Interviewer: What is the starting design, and how does it sit on its target?

Designer: It is a three-helix minibinder of 63 residues, set against a single-stranded DNA-binding protein from Actinomycetota. All structures and changes in binding here are computed, not measured.

Interviewer: The target sequence is: MNTIQLIGRLTKDPELRYTNGGTATTTLRLAIPRRKRDGEEQPPVYVDVVTFAKQAEAIAEHLSKGRRVAVTGRLEYREWKGQDDSPHSKHEVVADGVEFLDPPKSTTNGDAPAEPAYAGGEEPF

The starting binder is: QSASRLLRRAMRLNRRGLRDDALRYYRRAIEALERAIATGEPEVVDFARPMLNVVRERYRALQ

The predicted pose of the binder on its target:
């Protein structure tokens, strides 16, 4: 059995990428809160979550830093050698499902097409 | 200046039915990706080329 459930907040905006075959992938970095120990706040657990295809695009489109999500998935482990032949490894969660737990902001609030600002230069996103 | 941020913006605008605005952001994403590829840096090109192919297809389909 390999299953994991997480509730946490994005530490940064989702990173959207595409494979050579055109499949979307999106990586989330979550901060998972920990229970207090002896009355002391504990640092969060950080974990990378990977999503694919239409789910990956929906996540990248709708989520941003600070948003709260529930993730269901499986733990995956990768090993590879670096350019200098040094060993590397990483654990990550491959998501089967991601639920958006914060109430949505108004979809017109932050995305209103008030200006064609691209004609005047680059916009920060 | 992330091409991925421009693409995410275009996707949001397109979902809202704001076609002309979505097309403008798709075009900006294409231009940013073309500039990135022109640098010739292998890691940058490997990131940018698959995204450029996807964004071009979406731009074409929305026109």
């Amino acid at each position: 059995m390999n299953t994991i459930q997480l509730i946490g907040r994005l530490t940064k905006d989702p990173e959207l990428r595409y494979t050579n075959g055109g499949t979307a992938t999106t990586t989330l970095r979550l901060a998972i809160p920990r229970r207090k120990r002896d009355g002391e706040e504990q640092p969060p657990v950080y974990v990378d979550v990977v999503t694919f295809a239409k789910q990956a695009e929906a996540i990248a489109e709708h989520l941003s830093k600070g948003r709260r999500v529930a993730v269901t998935g499986r733990l995956e482990y990768r090993e590879w050698k670096g350019q200098d032949d040094s060993p590397h490894s990483k654990h990550e969660v491959v998501a089967d499902g991601v639920e958006f737990l914060d109430p949505p902001k108004s979809t017109t609030n932050g995305d209103a097409p008030a200006e064609p600002a691209y004609a005047g230069g680059e916009e920060p996103f | 200046q992330s091409a991925s941020r421009l693409l995410r913006r275009a996707m949001r605008l397109n979902r809202r039915g704001l076609r002309d605005d979505a097309l403008r952001y798709y075009r900006r994403a294409i231009e940013a990706l073309e500039r990135a590829i022109a640098t010739g840096e292998p890691e940058v090109v490997d990131f940018a080329r698959p995204m450029l192919n996807v964004v071009r297809e979406r731009y074409r389909a929305l026109q």

Which parts meet?

Designer: The binder's first helix lies against a target helix running through E57, A60, E61 and H62. Its third helix covers the target's strand at R17, Y18 and T19, and its second meets the target's tail.

Interviewer: The first trial is Y25F+M51L. What do those binder residues touch?

Designer: Y25 hydrogen-bonds to E123 and rests against F125 in the target's tail, while M51 lies on the target's Y18. The variant is much less likely to bind, by the model. F25, lacking the hydroxyl, loses the tail. L51 still meets Y18, but the binder's L7 no longer does. Either the lost hydrogen bond or the altered packing could be responsible, and neither substitution is kept.

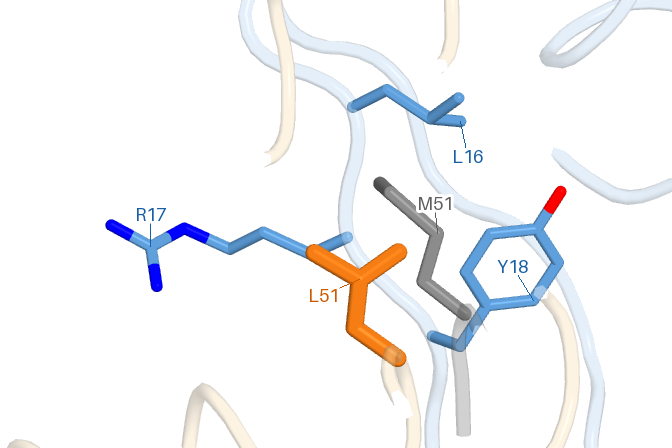
M51L beside target L16, R17 and Y18, with the old side chain gray, the new one orange and target residues blue. These views use one predicted model apiece and draw its polar contacts as dashes; the text goes by what most predictions agree on, which may be fewer bonds.

Interviewer: What about R5F+L6I+R27Y?

Designer: None of the original residues has a steady hold on the target. Predicted binding is about the same. F5 just grazes the target's D13 and the others stay clear, so the interface apparently gains little. The starting design stays.

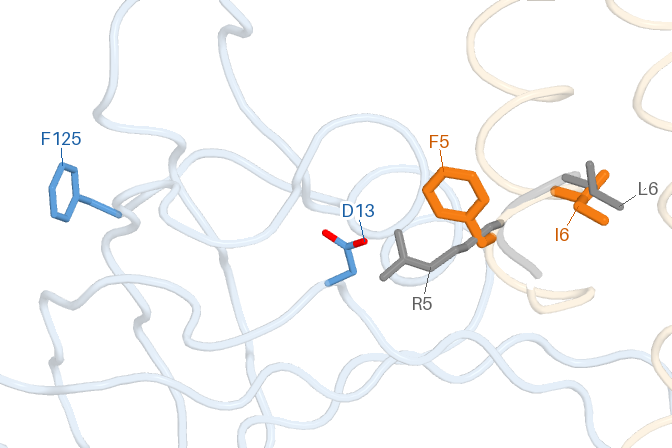
R5F and L6I, with target D13 and F125.

Interviewer: And R15F+R16V?

Designer: The binder's R15 lies along the target's E61 and H62, with a salt bridge to the former and a hydrogen bond to the latter. Its R16 has no stable partner. This is expected to be a weaker binder, and is dropped. Neither new residue holds the target, the pose shifts, and the binder's R8 loses its hydrogen bond to the target's L63 backbone. The likely cause is that phenylalanine cannot replace arginine's charge and hydrogen bonding.

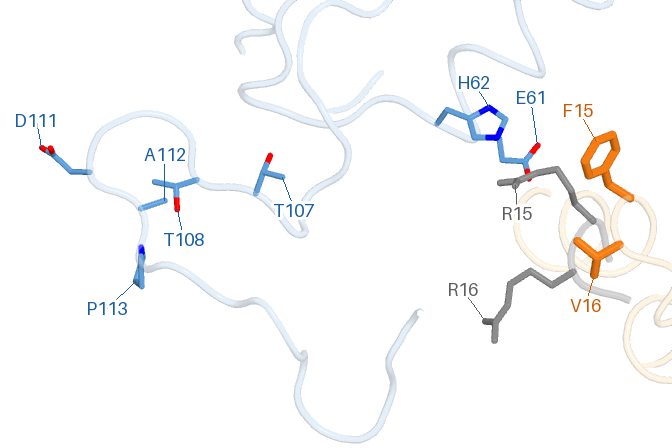
R15F and R16V, with target E61, H62 and nearby tail residues.

Interviewer: What happens with R35M+R58A?

Designer: R35 makes no lasting target contact, while R58 forms a salt bridge with the target's E57. By the model, binding becomes far less likely, and the pair is discarded. No reliable pose emerges, so there are no new contacts to read. Losing the charge opposite E57 is a plausible cause, though R35M may contribute.

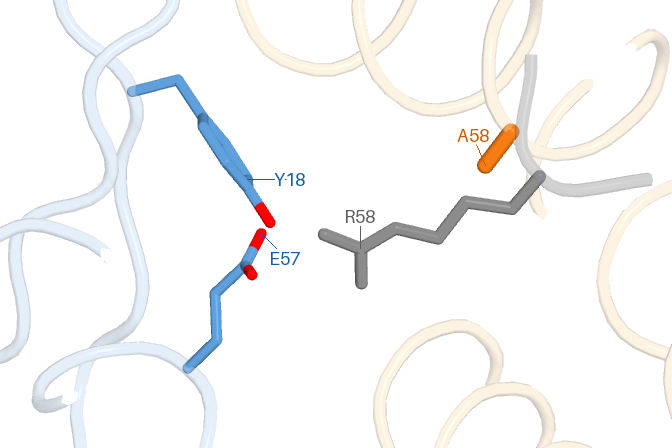
R58A, with target Y18 and E57.

Interviewer: And R35K alone?

Designer: That arginine is in the second helix, clear of the target. The model finds binding about as likely as before. Lysine keeps the charge and also stays clear, which would explain the tie. The starting design remains the best design so far.

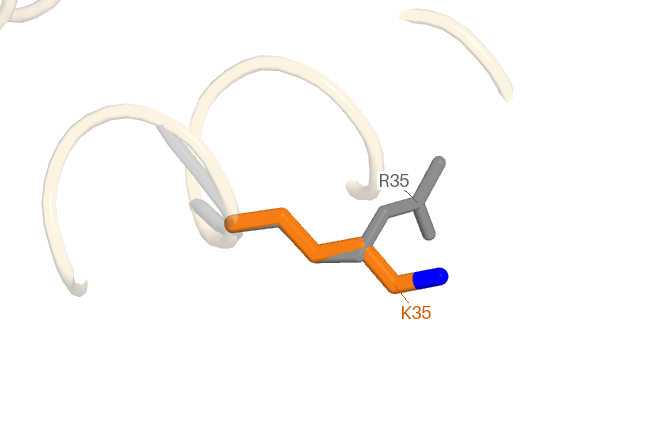
R35K, with the old binder laid onto the new pose and no target residue close enough to draw.

Interviewer: How does F47D fare?

Designer: F47, in the third helix, leans on the target's R17. The variant is more likely to bind, by the model, and becomes the best design so far. D47 forms a salt bridge with R17, the pose shifts, and the binder's S4 gains a hydrogen bond to the target's L16 backbone. An opposite charge seems to suit that arginine better than an aromatic ring does.

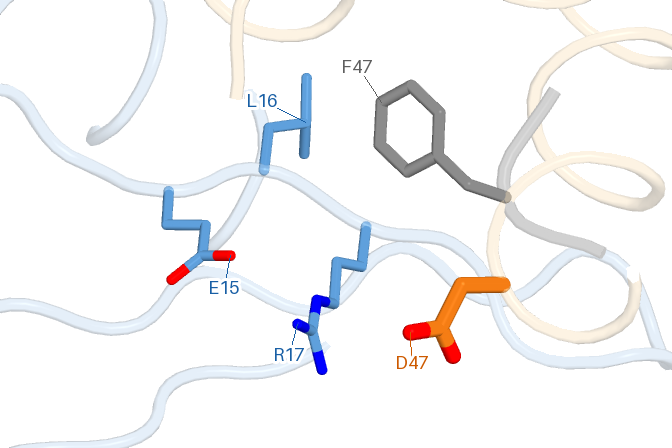
F47D, with target E15, L16 and R17.

Interviewer: What does R8I+R12L do on that background?

Designer: In this pose, R8 touches the target's D13, P14 and A60, forms a salt bridge with D13, and hydrogen-bonds to the backbone of A60 and L63. R12 lies against the target's E61 and bonds to its backbone. We expect a weaker binder, so both arginines stay. I8 meets L16, A60 and E61, and L12 meets E61, but neither side chain can hydrogen-bond. As the pose moves, the binder's R5 picks up D13, while S4 and L7 lose the target's L16 and M11 loses E57. Hydrophobic contact apparently cannot make up for the polar bonds.

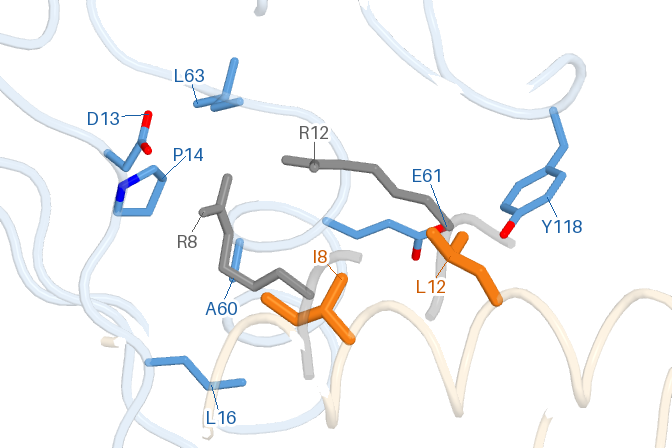
R8I and R12L, with target D13, P14, L16, A60, E61 and L63.

Interviewer: Next comes L33A+R58K. Where do those sit?

Designer: L33 is in the second helix, without steady target contact, and R58 pairs with the target's E57. The result is expected to be a stronger binder, and both substitutions are carried forward. K58 preserves the salt bridge and A33 stays off the target. The contacts don't explain the gain, and neither substitution can be credited alone.

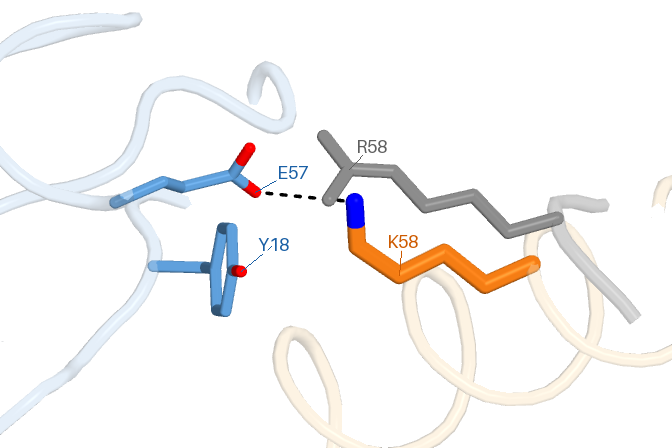
R58K, with target Y18 and E57.

Interviewer: What about R12H+P42Y?

Designer: R12 has its backbone bond and side-chain contact with the target's E61, while P42, in the third helix, has no regular partner. The model makes this variant much less likely to bind, so it is set aside. H12 only brushes E61, and Y42 finds nothing. Histidine may be too short to make arginine's bond, though replacing a proline could also affect the binder's shape.

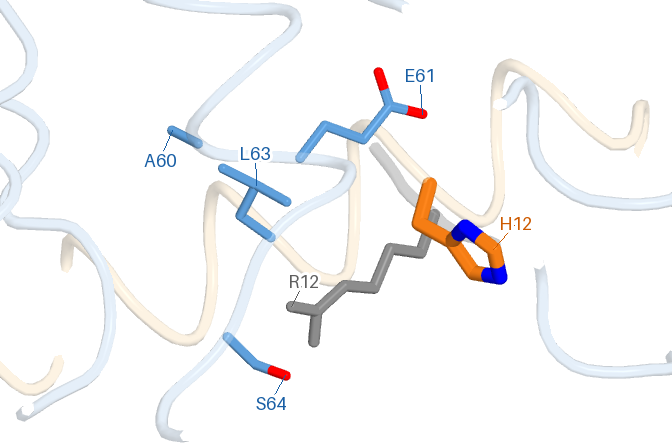
R12H, with target A60, E61, L63 and S64.

Interviewer: And M11R+P42F+K58E?

Designer: M11 rests against the target's E57 and E61, P42 has no steady contact, and K58 bridges to E57. A far weaker binder is expected, and none of these is kept. The model cannot settle on a pose. Glutamate at 58 would probably repel E57, but the other substitutions could also be disruptive.

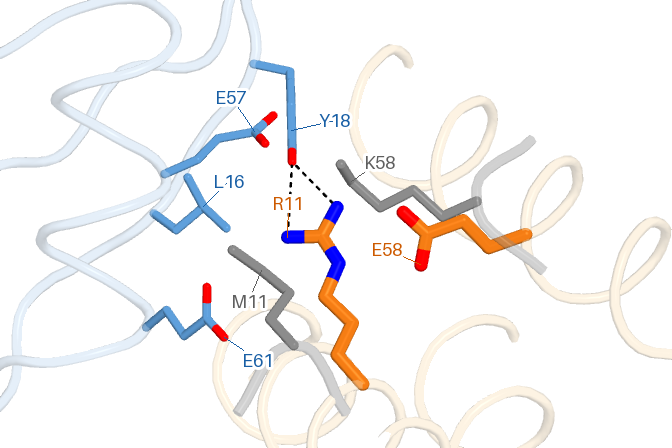
M11R and K58E, with target L16, Y18, E57 and E61.

Interviewer: How about R5N+L7A+L13A, all in the first helix?

Designer: Of these, only L7 has steady contacts, against the target's L16 and Y18. Binding is more likely, by the model, making this the best design so far. N5 skims the target's D13 and P14, A7 skims L16, and A13 stays clear. Meanwhile the binder's S4 and R8 settle against L16, and its E43 reaches the target's Q83. A smaller residue at 7 may let its neighbours fit closer, although its effect is not isolated.

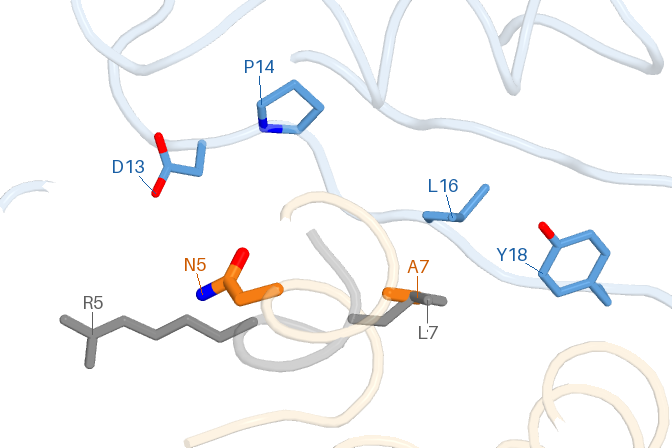
L7A and R5N, with target D13, P14, L16 and Y18.

Interviewer: What does R24S+V54T change?

Designer: R24 is off the interface, and V54 sits against the target's Y18. Expected binding strength is essentially unchanged, and the pair is not adopted. S24 stays clear and T54 keeps the Y18 contact, presumably because threonine has nearly the shape of valine.

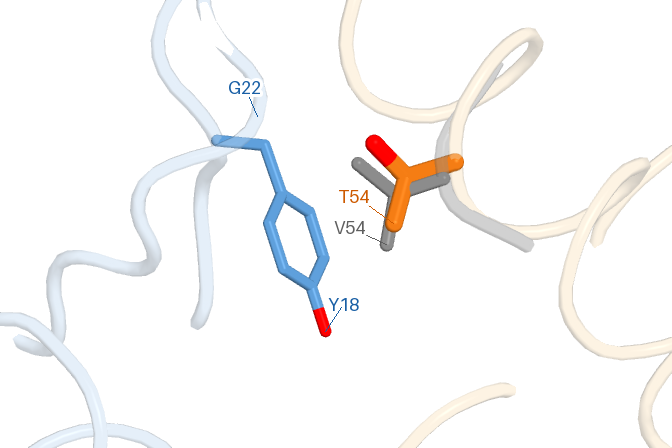
V54T, with target Y18 and G22.

Interviewer: And R8L by itself?

Designer: R8 now touches the target's D13, P14, L16 and A60, keeping its D13 salt bridge and its bonds to the A60 and L63 backbone. With leucine, the design is less likely to bind, by the model, so arginine stays. L8 retains only L16 and A60. In the shifted pose the binder's R12 bonds to the A60 backbone, but S4 and M51 lose their packing with L16, and E43 leaves Q83. This single substitution suggests that arginine's polar tip helps position the whole binder.

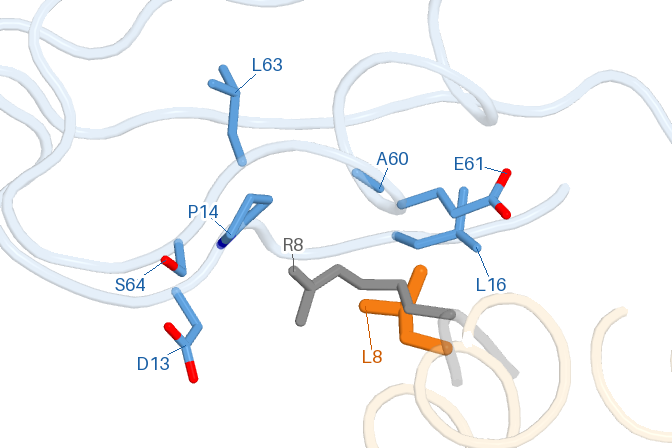
R8L, with target D13, P14, L16, A60 and L63.

Interviewer: What happens with A7G+D21F+V54L?

Designer: A7 lightly touches the target's L16, D21 has no steady partner, and V54 meets the target's Y18. This is expected to be a much weaker binder, and is dropped. No trustworthy pose is found. Glycine could loosen the first helix, leucine could crowd Y18, or losing D21 could disturb the fold, and the trial cannot separate these.

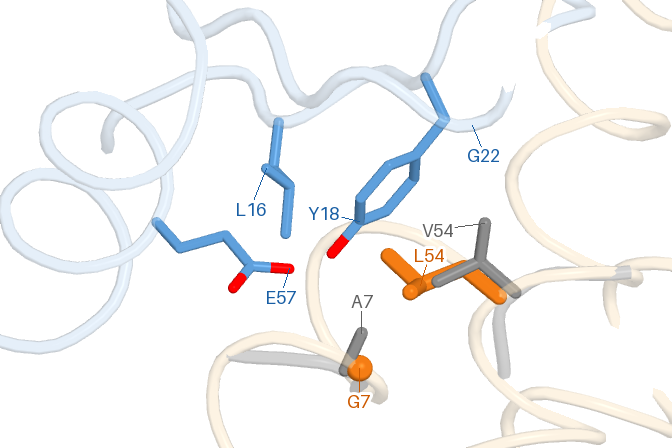
V54L and A7G laid onto the earlier design's pose, with target L16, Y18, G22 and E57.

Interviewer: And R8Y+R24M+R28K?

Designer: R8 holds the target's D13 and the A60 and L63 backbone, while R24 and R28 have no lasting contacts. The chance of binding falls sharply, by the model, and the best design so far stands. Y8 hydrogen-bonds to D13 and touches A60, but the salt bridge and backbone bonds disappear and the pose moves. M24 and K28 stay clear, so position 8 is the likeliest cause.

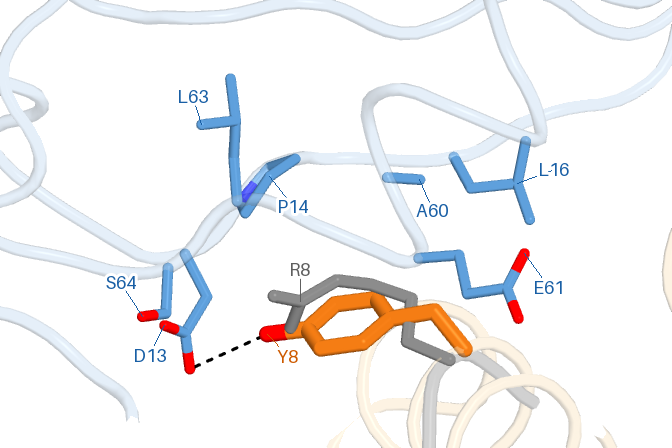
R8Y, with target D13, P14, L16, A60 and L63.

Interviewer: What about R8F alone?

Designer: It replaces the same arginine, spanning the target's D13 loop and A60. The model expects a far weaker binder, so R8 remains. F8 touches only A60 and E61, the pose shifts, and the binder's S4 and M51 no longer nestle against the target's L16. As with the other replacements, the missing charge and backbone bonds probably matter, and a rigid ring may fit even less well than leucine.

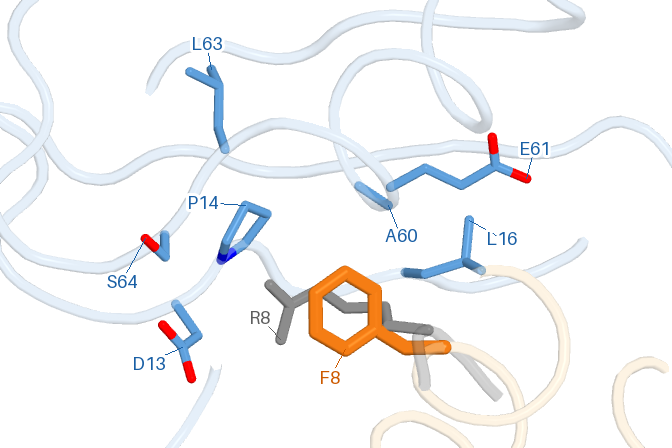
R8F, with target D13, P14, L16, A60 and E61.

Interviewer: How does S4T+R28Y+D47Q fare?

Designer: S4 touches the target's L16 and bonds to its backbone, R28 is off the interface, and D47 pairs with the target's R17. The variant is less likely to bind, by the model, and is not kept. T4 preserves serine's contacts and Y28 stays clear. Q47 lies against R17 with a neutral hydrogen bond in place of the salt bridge, and in the shifted pose the binder's R8 loses L16. The lost charge is the likely reason, consistent with F47D.

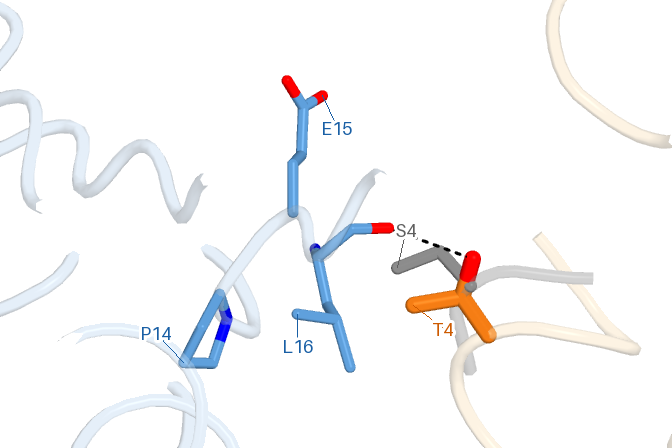
S4T, with target P14, E15 and L16.

Interviewer: Which design comes out best overall?

Designer: The one carrying R5N+L7A+L13A+L33A+F47D+R58K. It has a confidently predicted interface and is expected to be a much stronger binder than the start.

Its sequence is: QSASNLARRAMRANRRGLRDDALRYYRRAIEAAERAIATGEPEVVDDARPMLNVVREKYRALQ

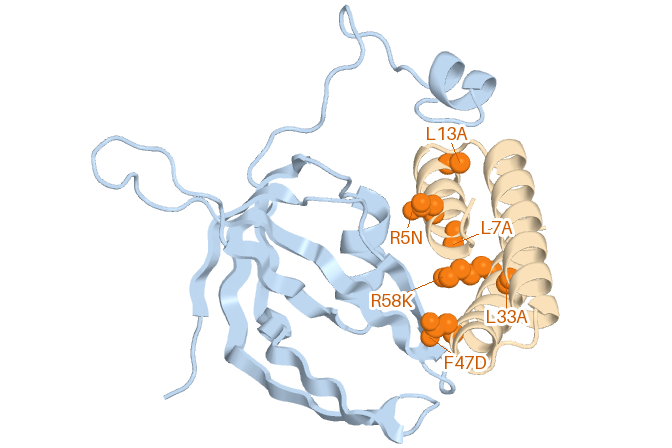
The final complex, with the target pale blue, the binder pale orange and side chains that differ from the start as orange spheres.

Interviewer: So what does this target want from a binder?

Designer: The predictions favor matched charges around a snug hydrophobic patch. The clearest preferences, each backed by a single substitution, are arginine at binder position 8, reaching the target's D13 and the A60 and L63 backbone, and aspartate at 47, facing the target's R17. Trials with combined substitutions also support arginines at 12 and 15 for the target's E61 and H62, and a positive residue at 58 opposite E57.

Between these, the binder's P50, M51 and V54 cover the target's Y18, with threonine tolerated at 54. Serine at 4 bonds to the target's L16 backbone, and alanine at 7 may leave useful room there. The binder's M11 rests on E61, while its P42 and E43 meet the target's Q83.

The predictions argue against hydrophobic or aromatic replacements for the interface arginines, and against removing the charge at 47 or 58. Glycine at 7 and leucine at 51 or 54 also deserve caution, though each appears only alongside other substitutions.